# Design review: a nanobody against a molybdopterin synthase sulfur carrier

The target is the sulfur carrier subunit of bacterial molybdopterin synthase, which supplies sulfur for making the molybdenum cofactor.

Target sequence: MMSKIRTTIKFFASMKDAIGERERTVLLPEGSNVDYILKDLKNQYPKLAKMIDCSFIALNEEYALKHTLLKEGDSLAIIPPVSGG

Starting nanobody: QVQLQESGGGLVQAGGSLRLSCAASGNTDDIGPMGWYRQAPGKERELVASISTIGLTKYADSVKGRFTISRDNAKNTVYLQMNSLKPEDTAVYYCAAMIFDDGDRSALDESSYDYWGQGTQVTVSS

Predicted structure:
């Protein structure tokens, strides 16, 4: 049996508007990192790739790098920049 | 290697419903997006619906509002709930899965899918 971890993804501002949801709880393979989620989003929404690349990423309310591993119960926030910047 | 096994096809009257399932087995750790394609006699295979690992979905225009794709990552299984079926929905339905890797590939592109099931027949009579 393969181990899965539960992660909550929170979408803010224009990311929330583009995705149509404020948050989503997902089951991911154990060993998944932040980049796993970002790549999944870009695969499904290619036109959001630039917005995602420029977004501030917070894991449990602290800045996170793409290679940061996810743990059971983690909360990941994707916070896009304001337009015009 | 990944093996995909579809089930749930069959004969149904127009207006009826069917639920397709696709179970993935084998080395499933790296499975990314999954989807359903269909091929009617004499036609090219077409995307019906796709779902990302985090549950984001896309649908062909012809099935929006009638079909719902869902996914249980704990079971490595994808589902297609088909409601309000029409004779035009008659086809062999194929499950497909894409492996996540370092490349950027689109879940909307048939050539991006690495594994395919054998298909299950759905026949909708008028």
């Amino acid at each position: 049996m393969m181990s899965k971890i539960r992660t909550t993804i929170k979408f803010f501002a224009s990311m929330k508007d583009a995705i149509g949801e404020r948050e989503r709880t997902v089951l991911l393979p154990e060993g998944s990192n932040v980049d796993y989620i970002l790549k999944d989003l870009k695969n499904q929404y290619p036109k959001l790739a630039k917005m995602i690349d420029c977004s501030f990423i917070a894991l449990n309310e602290e800045y996170a790098l793409k290679h940061t591993l996810l743990k059971e119960g983690d909360s990941l926030a994707i916070i896009p920049p304001v337009s015009g910047g | 290697q990944v093996q995909l096994q579809e089930s749930g096809g069959g004969l149904v009257q127009a207006g009826g419903s069917l639920r397709l399932s696709c179970a993935a087995s084998g080395n499933t750790d790296d499975i990314g997006p999954m989807g359903w394609y269909r091929q009617a006699p004499g036609k090219e295979r077409e995307l019906v619906a796709s779902i990302s690992t985090i549950g984001l979905t896309k649908y062909a225009d012809s099935v929006k509002g009638r079909f719902t794709i869902s996914r249980d990552n704990a079971k490595n299984t994808v589902y297609l709930q088909m409601n309000s079926l029409k004779p035009e929905d008659t086809a062999v339905y194929y499950c497909a899965a894409m492996i996540f890797d370092d490349g950027d590939r689109s879940a909307l592109d048939e050539s991006s899918y690495d594994y395919w099931g054998q298909g299950t027949q759905v026949t909708v009579s008028s």

The site spans the target's helix around Tyr36 to Gln44, the adjoining Tyr45, and strand residues including Ile9 and Val26. The starting binder meets it mainly through CDR2, with some help from CDR3. Numbering is sequential along each chain, with no antibody scheme applied. All structures and binding changes here are computed predictions, and none has been observed experimentally.

## 1. D102E

The binder's Asp102, in CDR3, only grazes target Lys39. With D102E, predicted affinity holds, and the starting design remains the current lead. Glutamate keeps the charge and the marginal contact, so its extra length apparently adds nothing.

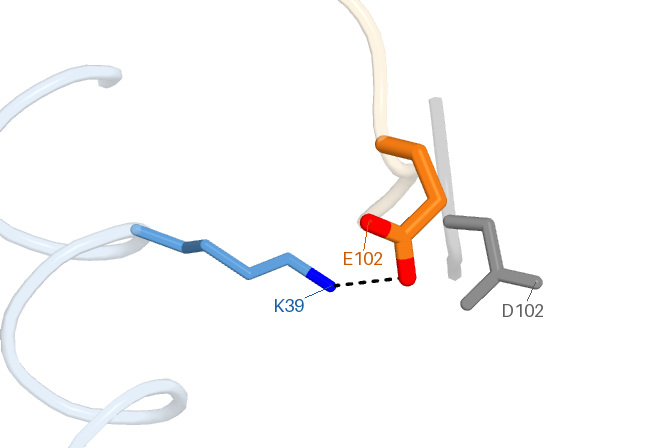
D102E beside target Lys39, with the old side chain gray, the new one orange and target residues blue. Here and below, any dashes link polar atoms that lie close in one sampled model; only those that persist from model to model count as bonds in the text.

## 2. S52R and K58W

In CDR2, Ser52 hydrogen-bonds to target Asp40 and rests against Gln44, while Lys58 lies on target Tyr45. The S52R and K58W variant is probably a looser binder than the current lead and is dropped. It has no reliable pose. Arginine may crowd a spot suited to serine, but tryptophan could equally be responsible.

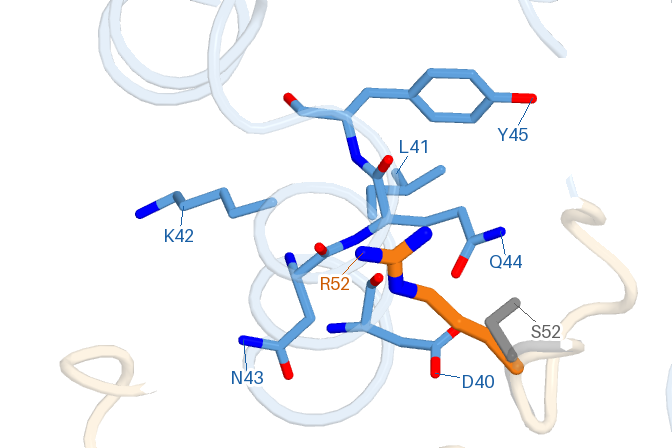
S52R with target Asp40 through Tyr45, the variant overlaid on the earlier design's pose.

## 3. D102Q

D102Q removes the charge from the binder's Asp102, at the fringe of target Lys39. Affinity probably stays level with the current lead, which is retained. The variant cannot be placed with confidence, so this is only weak evidence that the charge is dispensable.

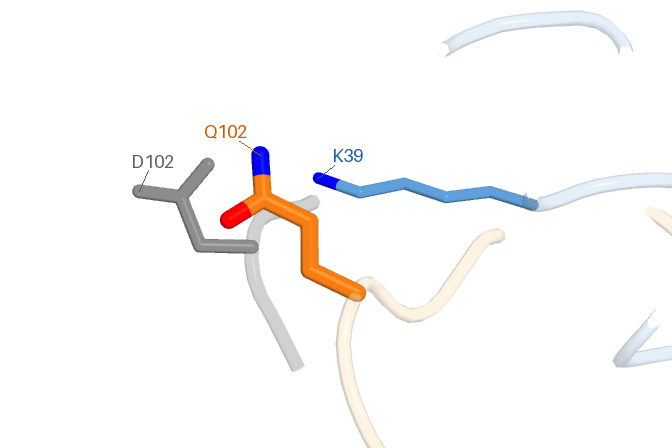
D102Q beside target Lys39.

## 4. F100Y

Phe100 in CDR3 sits against target Tyr36 and Asp40. Relative to the current lead, F100Y keeps predicted affinity at baseline and is not adopted. Tyrosine holds Tyr36 and trades Asp40 for Lys39, while binder Leu108 picks up target Pro46. Either aromatic ring seems acceptable here.

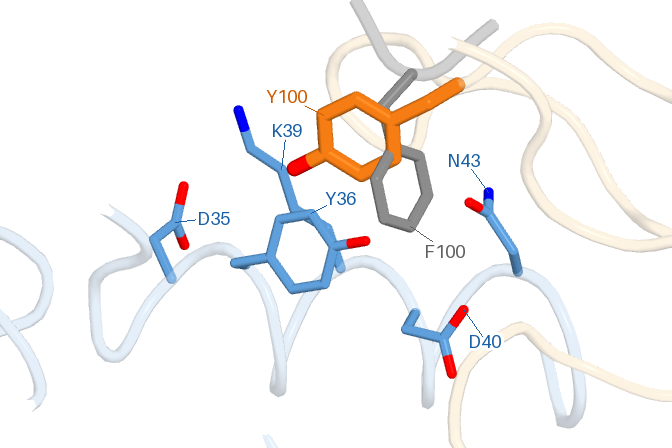
F100Y with target Asp35, Tyr36, Lys39, Asp40 and Asn43.

## 5. K58R

The binder's Lys58 lies against target Tyr45. When K58R goes in, predicted affinity rises, and this variant becomes the current lead. Arginine keeps Tyr45, also packs against Gln44, and hydrogen-bonds to the Gln44 backbone. Its flat guanidinium group probably helps by combining a broad packing surface with several hydrogen-bond donors.

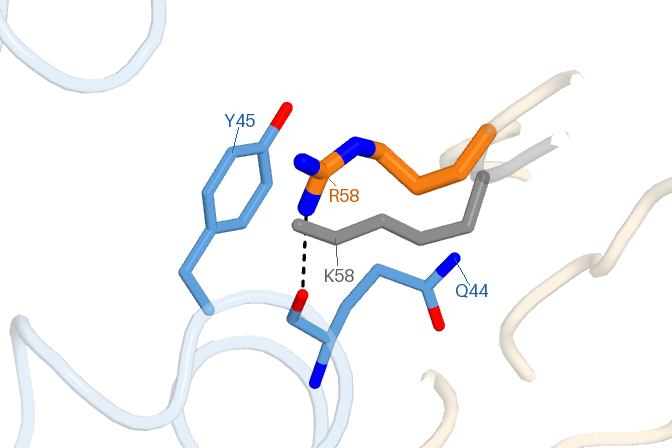
K58R with target Gln44 and Tyr45.

## 6. L56R

Leu56 in CDR2 nestles among target Arg24, Leu41, Gln44 and Tyr45, and makes a backbone hydrogen bond with Gln44. L56R probably binds far more loosely than the current lead and is discarded. No dependable pose emerges. A positive charge is likely a poor fit for a largely hydrophobic pocket bordered by the target's own Arg24.

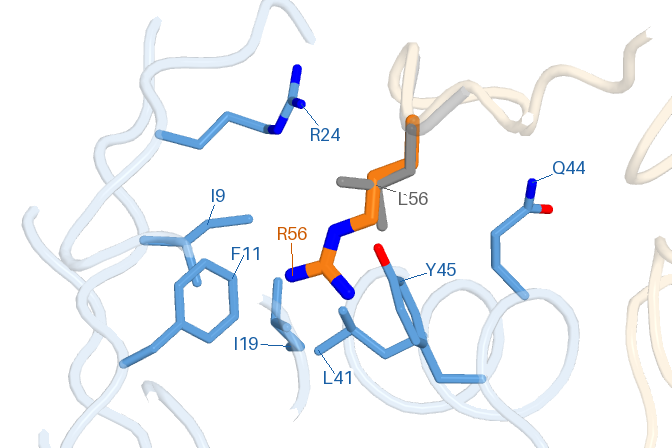
L56R, overlaid on the earlier design's pose, with target Ile9, Phe11, Ile19, Arg24, Leu41, Gln44 and Tyr45.

## 7. L56P and R105D

L56P replaces the same pocket leucine, and R105D reverses the charge of CDR3's Arg105, which has a backbone hydrogen bond with target Asn43. Affinity probably sinks far below the current lead, so neither is kept. The pose is again uncertain. Proline lacks an amide hydrogen and may disrupt the backbone pairing with target Gln44, though the charge reversal could also contribute.

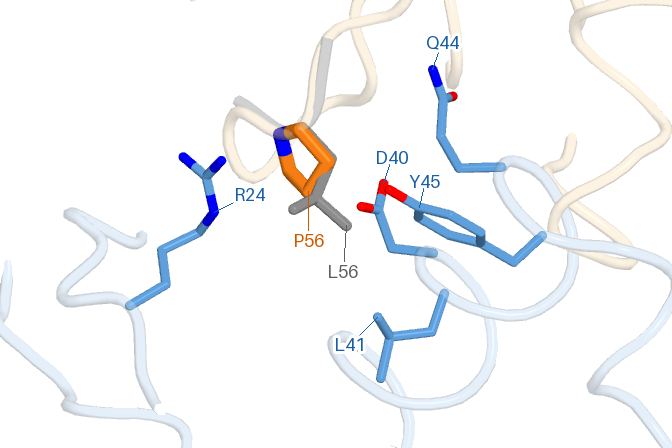
L56P, overlaid on the earlier design's pose, with target Arg24, Asp40, Leu41, Gln44 and Tyr45.

## 8. I54F

Ile54 in CDR2 touches target Val26 and Asp40. Against the current lead, I54F lowers predicted affinity and is set aside. The ring additionally reaches target Leu28, Tyr36 and Ile37, and the residue gains a backbone hydrogen bond with Asp40, but binder Arg58 loses its bond to the target's Gln44 backbone. The bulky ring may nudge the loop out of position despite touching more.

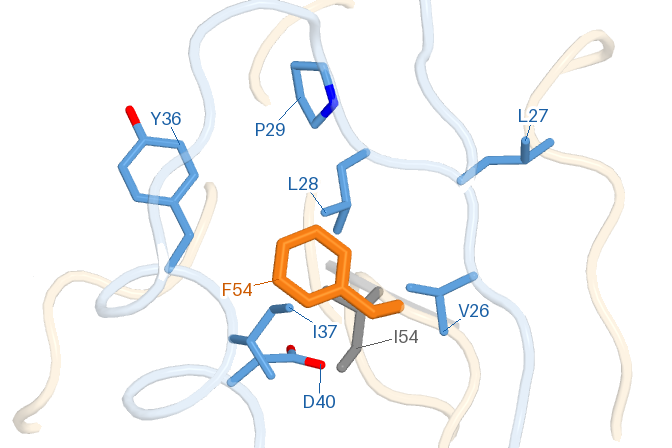
I54F with target Val26 through Pro29, Tyr36, Ile37 and Asp40.

## 9. R58H

The binder's Arg58 covers target Gln44 and Tyr45 and bonds to the Gln44 backbone. With R58H, predicted affinity falls, so arginine stays. Histidine only brushes Gln44 and seems too short to do the same job. A new backbone hydrogen bond between binder Ser52 and target Gln44 does not appear to compensate.

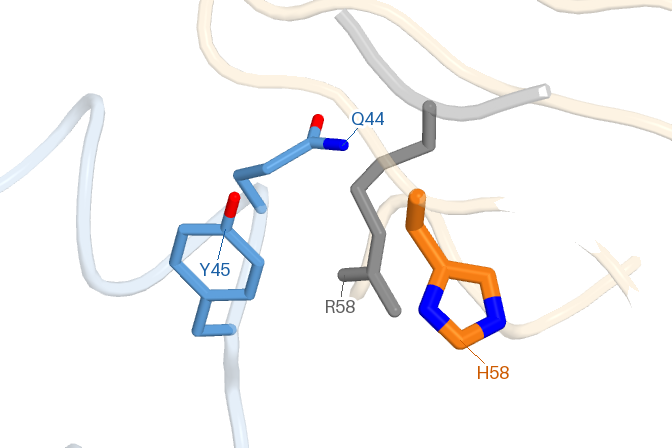
R58H with target Gln44 and Tyr45.

## 10. L56F

The binder's Leu56 contacts target Arg24, Leu41, Gln44 and Tyr45. L56F is probably tighter than the current lead and takes its place. Phenylalanine keeps the backbone bond with Gln44 and extends to the target's Ile9 and Phe11, suggesting that leucine left hydrophobic space unfilled. Binder Ser52 gains a backbone bond with target Gln44, while binder Thr53 loses a hydrogen bond to target Asp40.

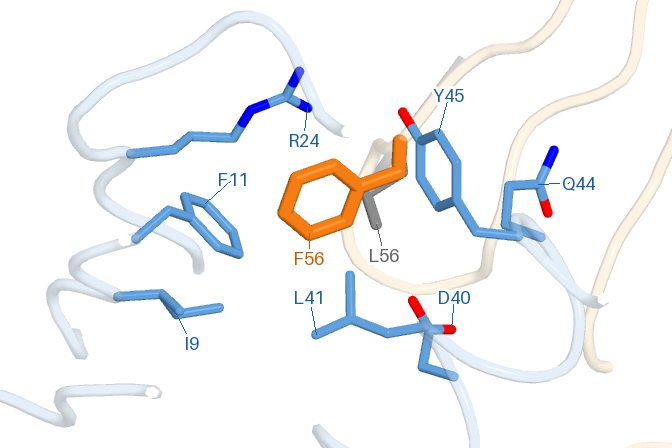
L56F with target Ile9, Phe11, Arg24, Asp40, Leu41, Gln44 and Tyr45.

## 11. I54L

In the current lead, binder Ile54 touches target Val26, Leu28, Tyr36, Ile37 and Asp40. The I54L variant's affinity probably rises, making it the current lead. Leucine keeps those neighbors and adds a backbone hydrogen bond with Asp40, and binder Phe56 now also rests on target Gln44. The worse-faring Phe54 made that bond too, so the likelier explanation is shape: leucine may fill the patch without aromatic bulk or isoleucine's branch near the backbone.

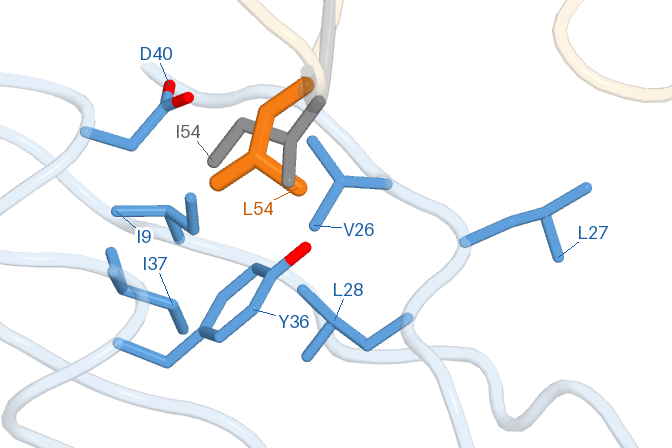
I54L with target Ile9, Val26, Leu27, Leu28, Tyr36, Ile37 and Asp40.

## 12. F56G and D104E

The binder's Phe56 fills the pocket formed by target Ile9, Phe11, Ile19, Arg24, Leu41, Gln44 and Tyr45, while CDR3's Asp104 skims target Asn43. Together, F56G and D104E sharply lower predicted affinity and are rejected. The variant has no trustworthy pose. Emptying the pocket seems a likelier cause than the conservative acid swap, but neither is tested alone.

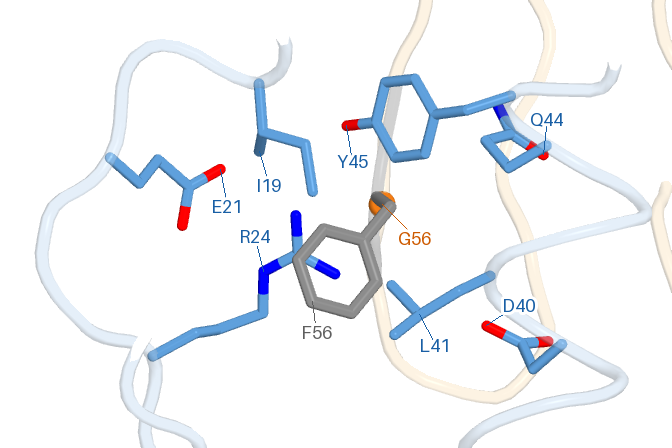
F56G with target Ile19, Glu21, Arg24, Asp40, Leu41, Gln44 and Tyr45.

## 13. L54A and D102G

Binder Leu54 covers the target patch around Val26 and Ile37, and binder Asp102 now forms a salt bridge with target Lys39. When L54A and D102G go in, predicted affinity falls steeply, and the current lead stands. Alanine retains only the Val26 contact and the backbone bond with Asp40. Glycine has a backbone bond with Lys39 but no salt bridge. Either loss may matter, as may weakened contacts with target Asn43 and Gln44.

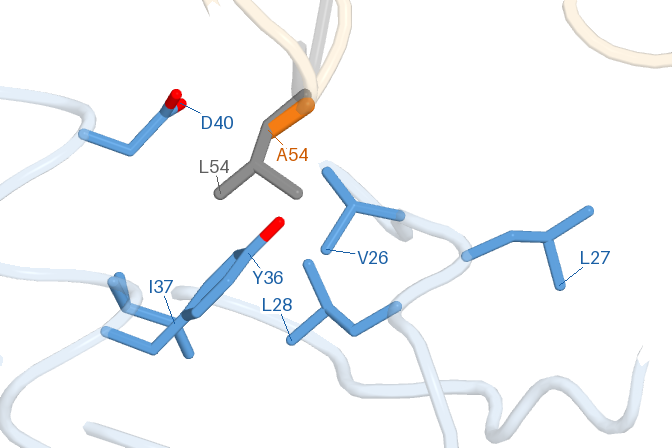
L54A with target Val26, Leu27, Leu28, Tyr36, Ile37 and Asp40.

## 14. T53P

Thr53 in CDR2 makes a backbone hydrogen bond with target Asp40. T53P is probably looser than the current lead and is not kept. Proline, which cannot donate a backbone hydrogen bond, loses that link and only grazes target Tyr36 and Asp40. The loop appears to shift: binder Thr57 gains a backbone bond with target Tyr45, but Ser52 and Phe56 lose contacts with target Gln44.

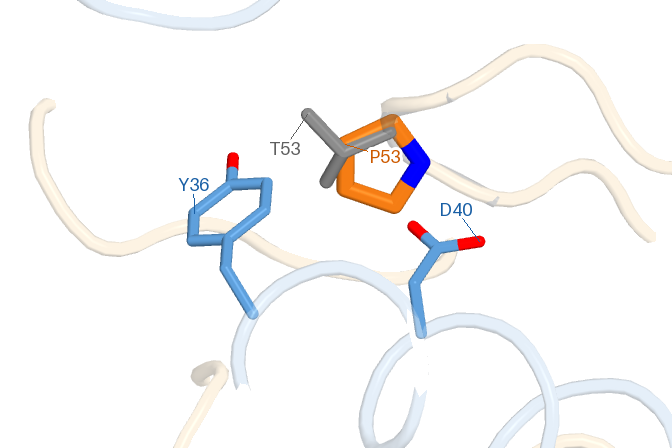
T53P with target Tyr36 and Asp40.

## 15. S106D

Ser106 in CDR3 leans on target Pro46. The S106D variant's affinity probably sinks below the current lead, so serine stays. Aspartate still touches Pro46, but binder Asp101 and Arg105 lose their hydrogen bonds with target Asn43, and binder Phe56 leaves target Gln44. Another negative charge may distort this already acidic loop.

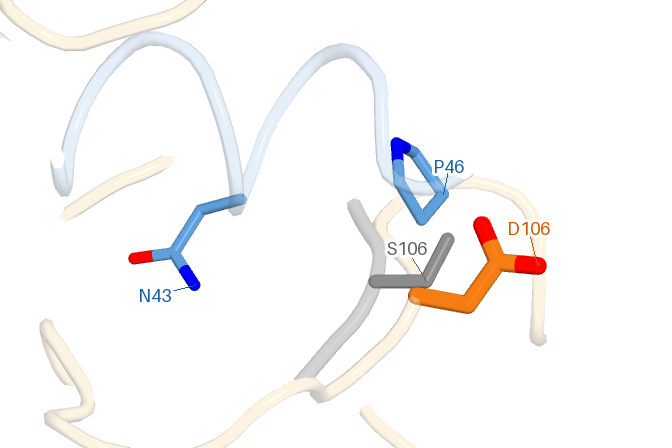
S106D with target Asn43 and Pro46.

## 16. F56Y and R58G

F56Y adds a hydroxyl to the binder's pocket-filling ring, while R58G removes the side chain lying on target Gln44 and Tyr45. The pair lowers predicted affinity far below the current lead and is dropped. Tyrosine stays in the pocket and hydrogen-bonds to target Glu21, though it no longer reaches Ile9. Glycine scarcely touches Gln44. Losing arginine plausibly costs something, as it did with histidine, but tyrosine's own effect is unresolved.

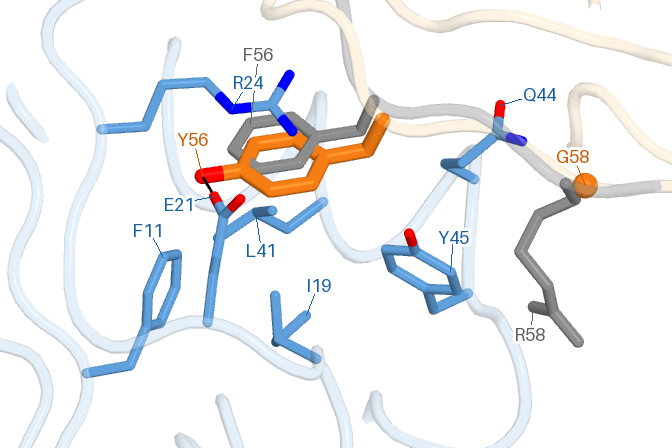
F56Y and R58G with target Phe11, Ile19, Glu21, Arg24, Leu41, Gln44 and Tyr45.

## 17. R105N and L108Y

In CDR3, Arg105 has a backbone bond with target Asn43, and Leu108 touches target Pro46. With R105N and L108Y, predicted affinity rises, and both enter the current lead. Tyrosine spreads across target Lys42, Asn43, Pro46 and Ala49, while asparagine just brushes target Asp53. Binder Thr57, Asp101 and Asp102 gain backbone bonds with target Tyr45, Asn43 and Lys39 respectively, although several CDR2 contacts with target Gln44 disappear, including Arg58's hydrogen bond. Broader aromatic coverage and a reseated CDR3 could explain the gain, but neither substitution can be credited separately.

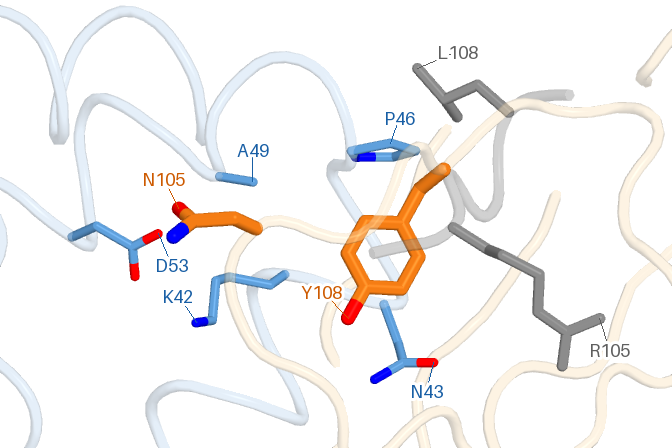
L108Y and R105N with target Lys42, Asn43, Pro46, Ala49 and Asp53, the old binder overlaid on the new pose.

## 18. I99R

Ile99 in CDR3 has only a glancing contact with target Asn43. I99R is probably far looser than the current lead and is discarded. Arginine finds no stable target partner, binder Arg58 comes off target Gln44 and Tyr45, and binder Asp101 loses its backbone bond with target Asn43. The effect looks indirect, perhaps because isoleucine supports the loop's shape.

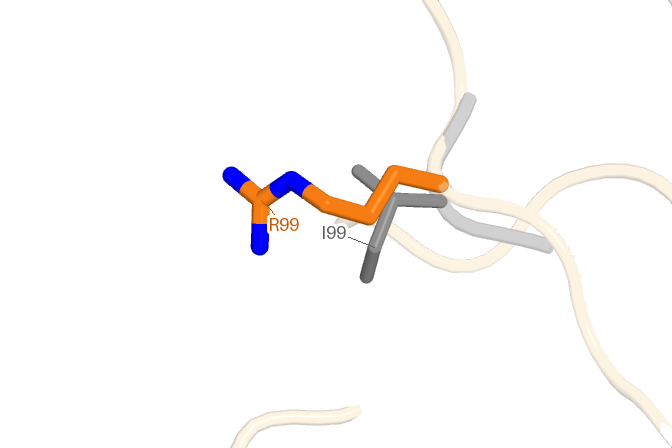
I99R, with no target residue near enough to be drawn.

## 19. S50N and I51L

In CDR2, Ser50 makes backbone and side-chain hydrogen bonds with target Gln44, which Ile51 barely reaches. Affinity with S50N and I51L probably stays level, and the current lead is unchanged. Asparagine keeps a hydrogen bond to Gln44, and leucine remains peripheral. Other changes seem to cancel: binder Arg58, for example, regains its bond to the target's Gln44 backbone but loses its packing.

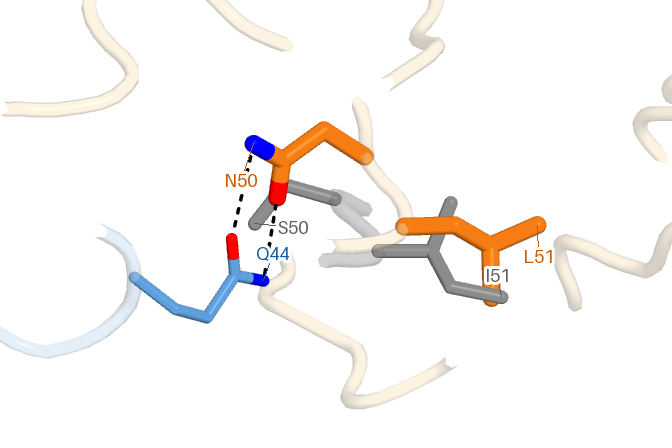
S50N and I51L with target Gln44.

## The resulting design

The best design is variant 17, carrying I54L, L56F, K58R, R105N and L108Y. It is predicted to bind far better than the start, with a confidently modelled interface.

Final sequence: QVQLQESGGGLVQAGGSLRLSCAASGNTDDIGPMGWYRQAPGKERELVASISTLGFTRYADSVKGRFTISRDNAKNTVYLQMNSLKPEDTAVYYCAAMIFDDGDNSAYDESSYDYWGQGTQVTVSS

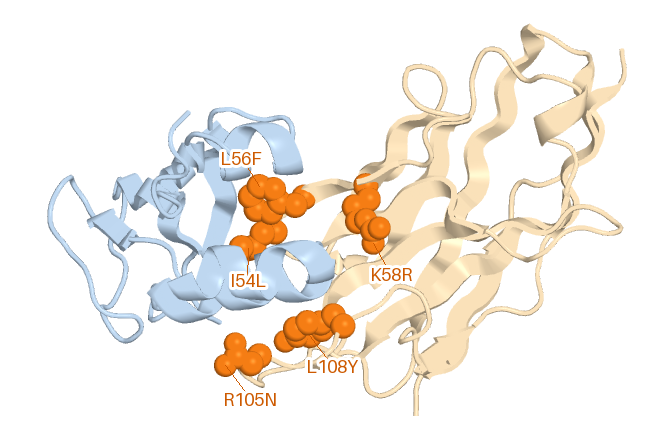
The whole final complex, with the target pale blue, the binder pale orange and side chains that differ from the start as orange spheres.

## What this target wants

The predictions favor a CDR2 anchored by hydrophobic side chains: phenylalanine at binder position 56, reaching target Ile9, Phe11 and Leu41, and a medium-sized leucine at 54, against target Val26, Leu28 and Ile37. They prefer arginine at 58 along target Gln44 and Tyr45. Around these, binder Ser50, Ser52 and Thr53 hydrogen-bond to target Gln44 or Asp40, and backbone bonds hold the loop in place.

In CDR3, the favored arrangement has an aromatic ring at 100, Asp102 near target Lys39, and Tyr108 over target Pro46, tested only together with Asn105. Binder Asp104 forms salt bridges with target Lys42 and Lys66 but also sits near target Asp35 and Asp53, so extra negative charge there deserves caution.

The models disfavor arginine at binder positions 56 and 99, proline at 53, phenylalanine at 54, histidine at 58 and aspartate at 106. Paired substitutions also warn, less conclusively, against stripping the side chains at 54, 56 or 58, putting proline at 56, or adding bulk at 52 and 58.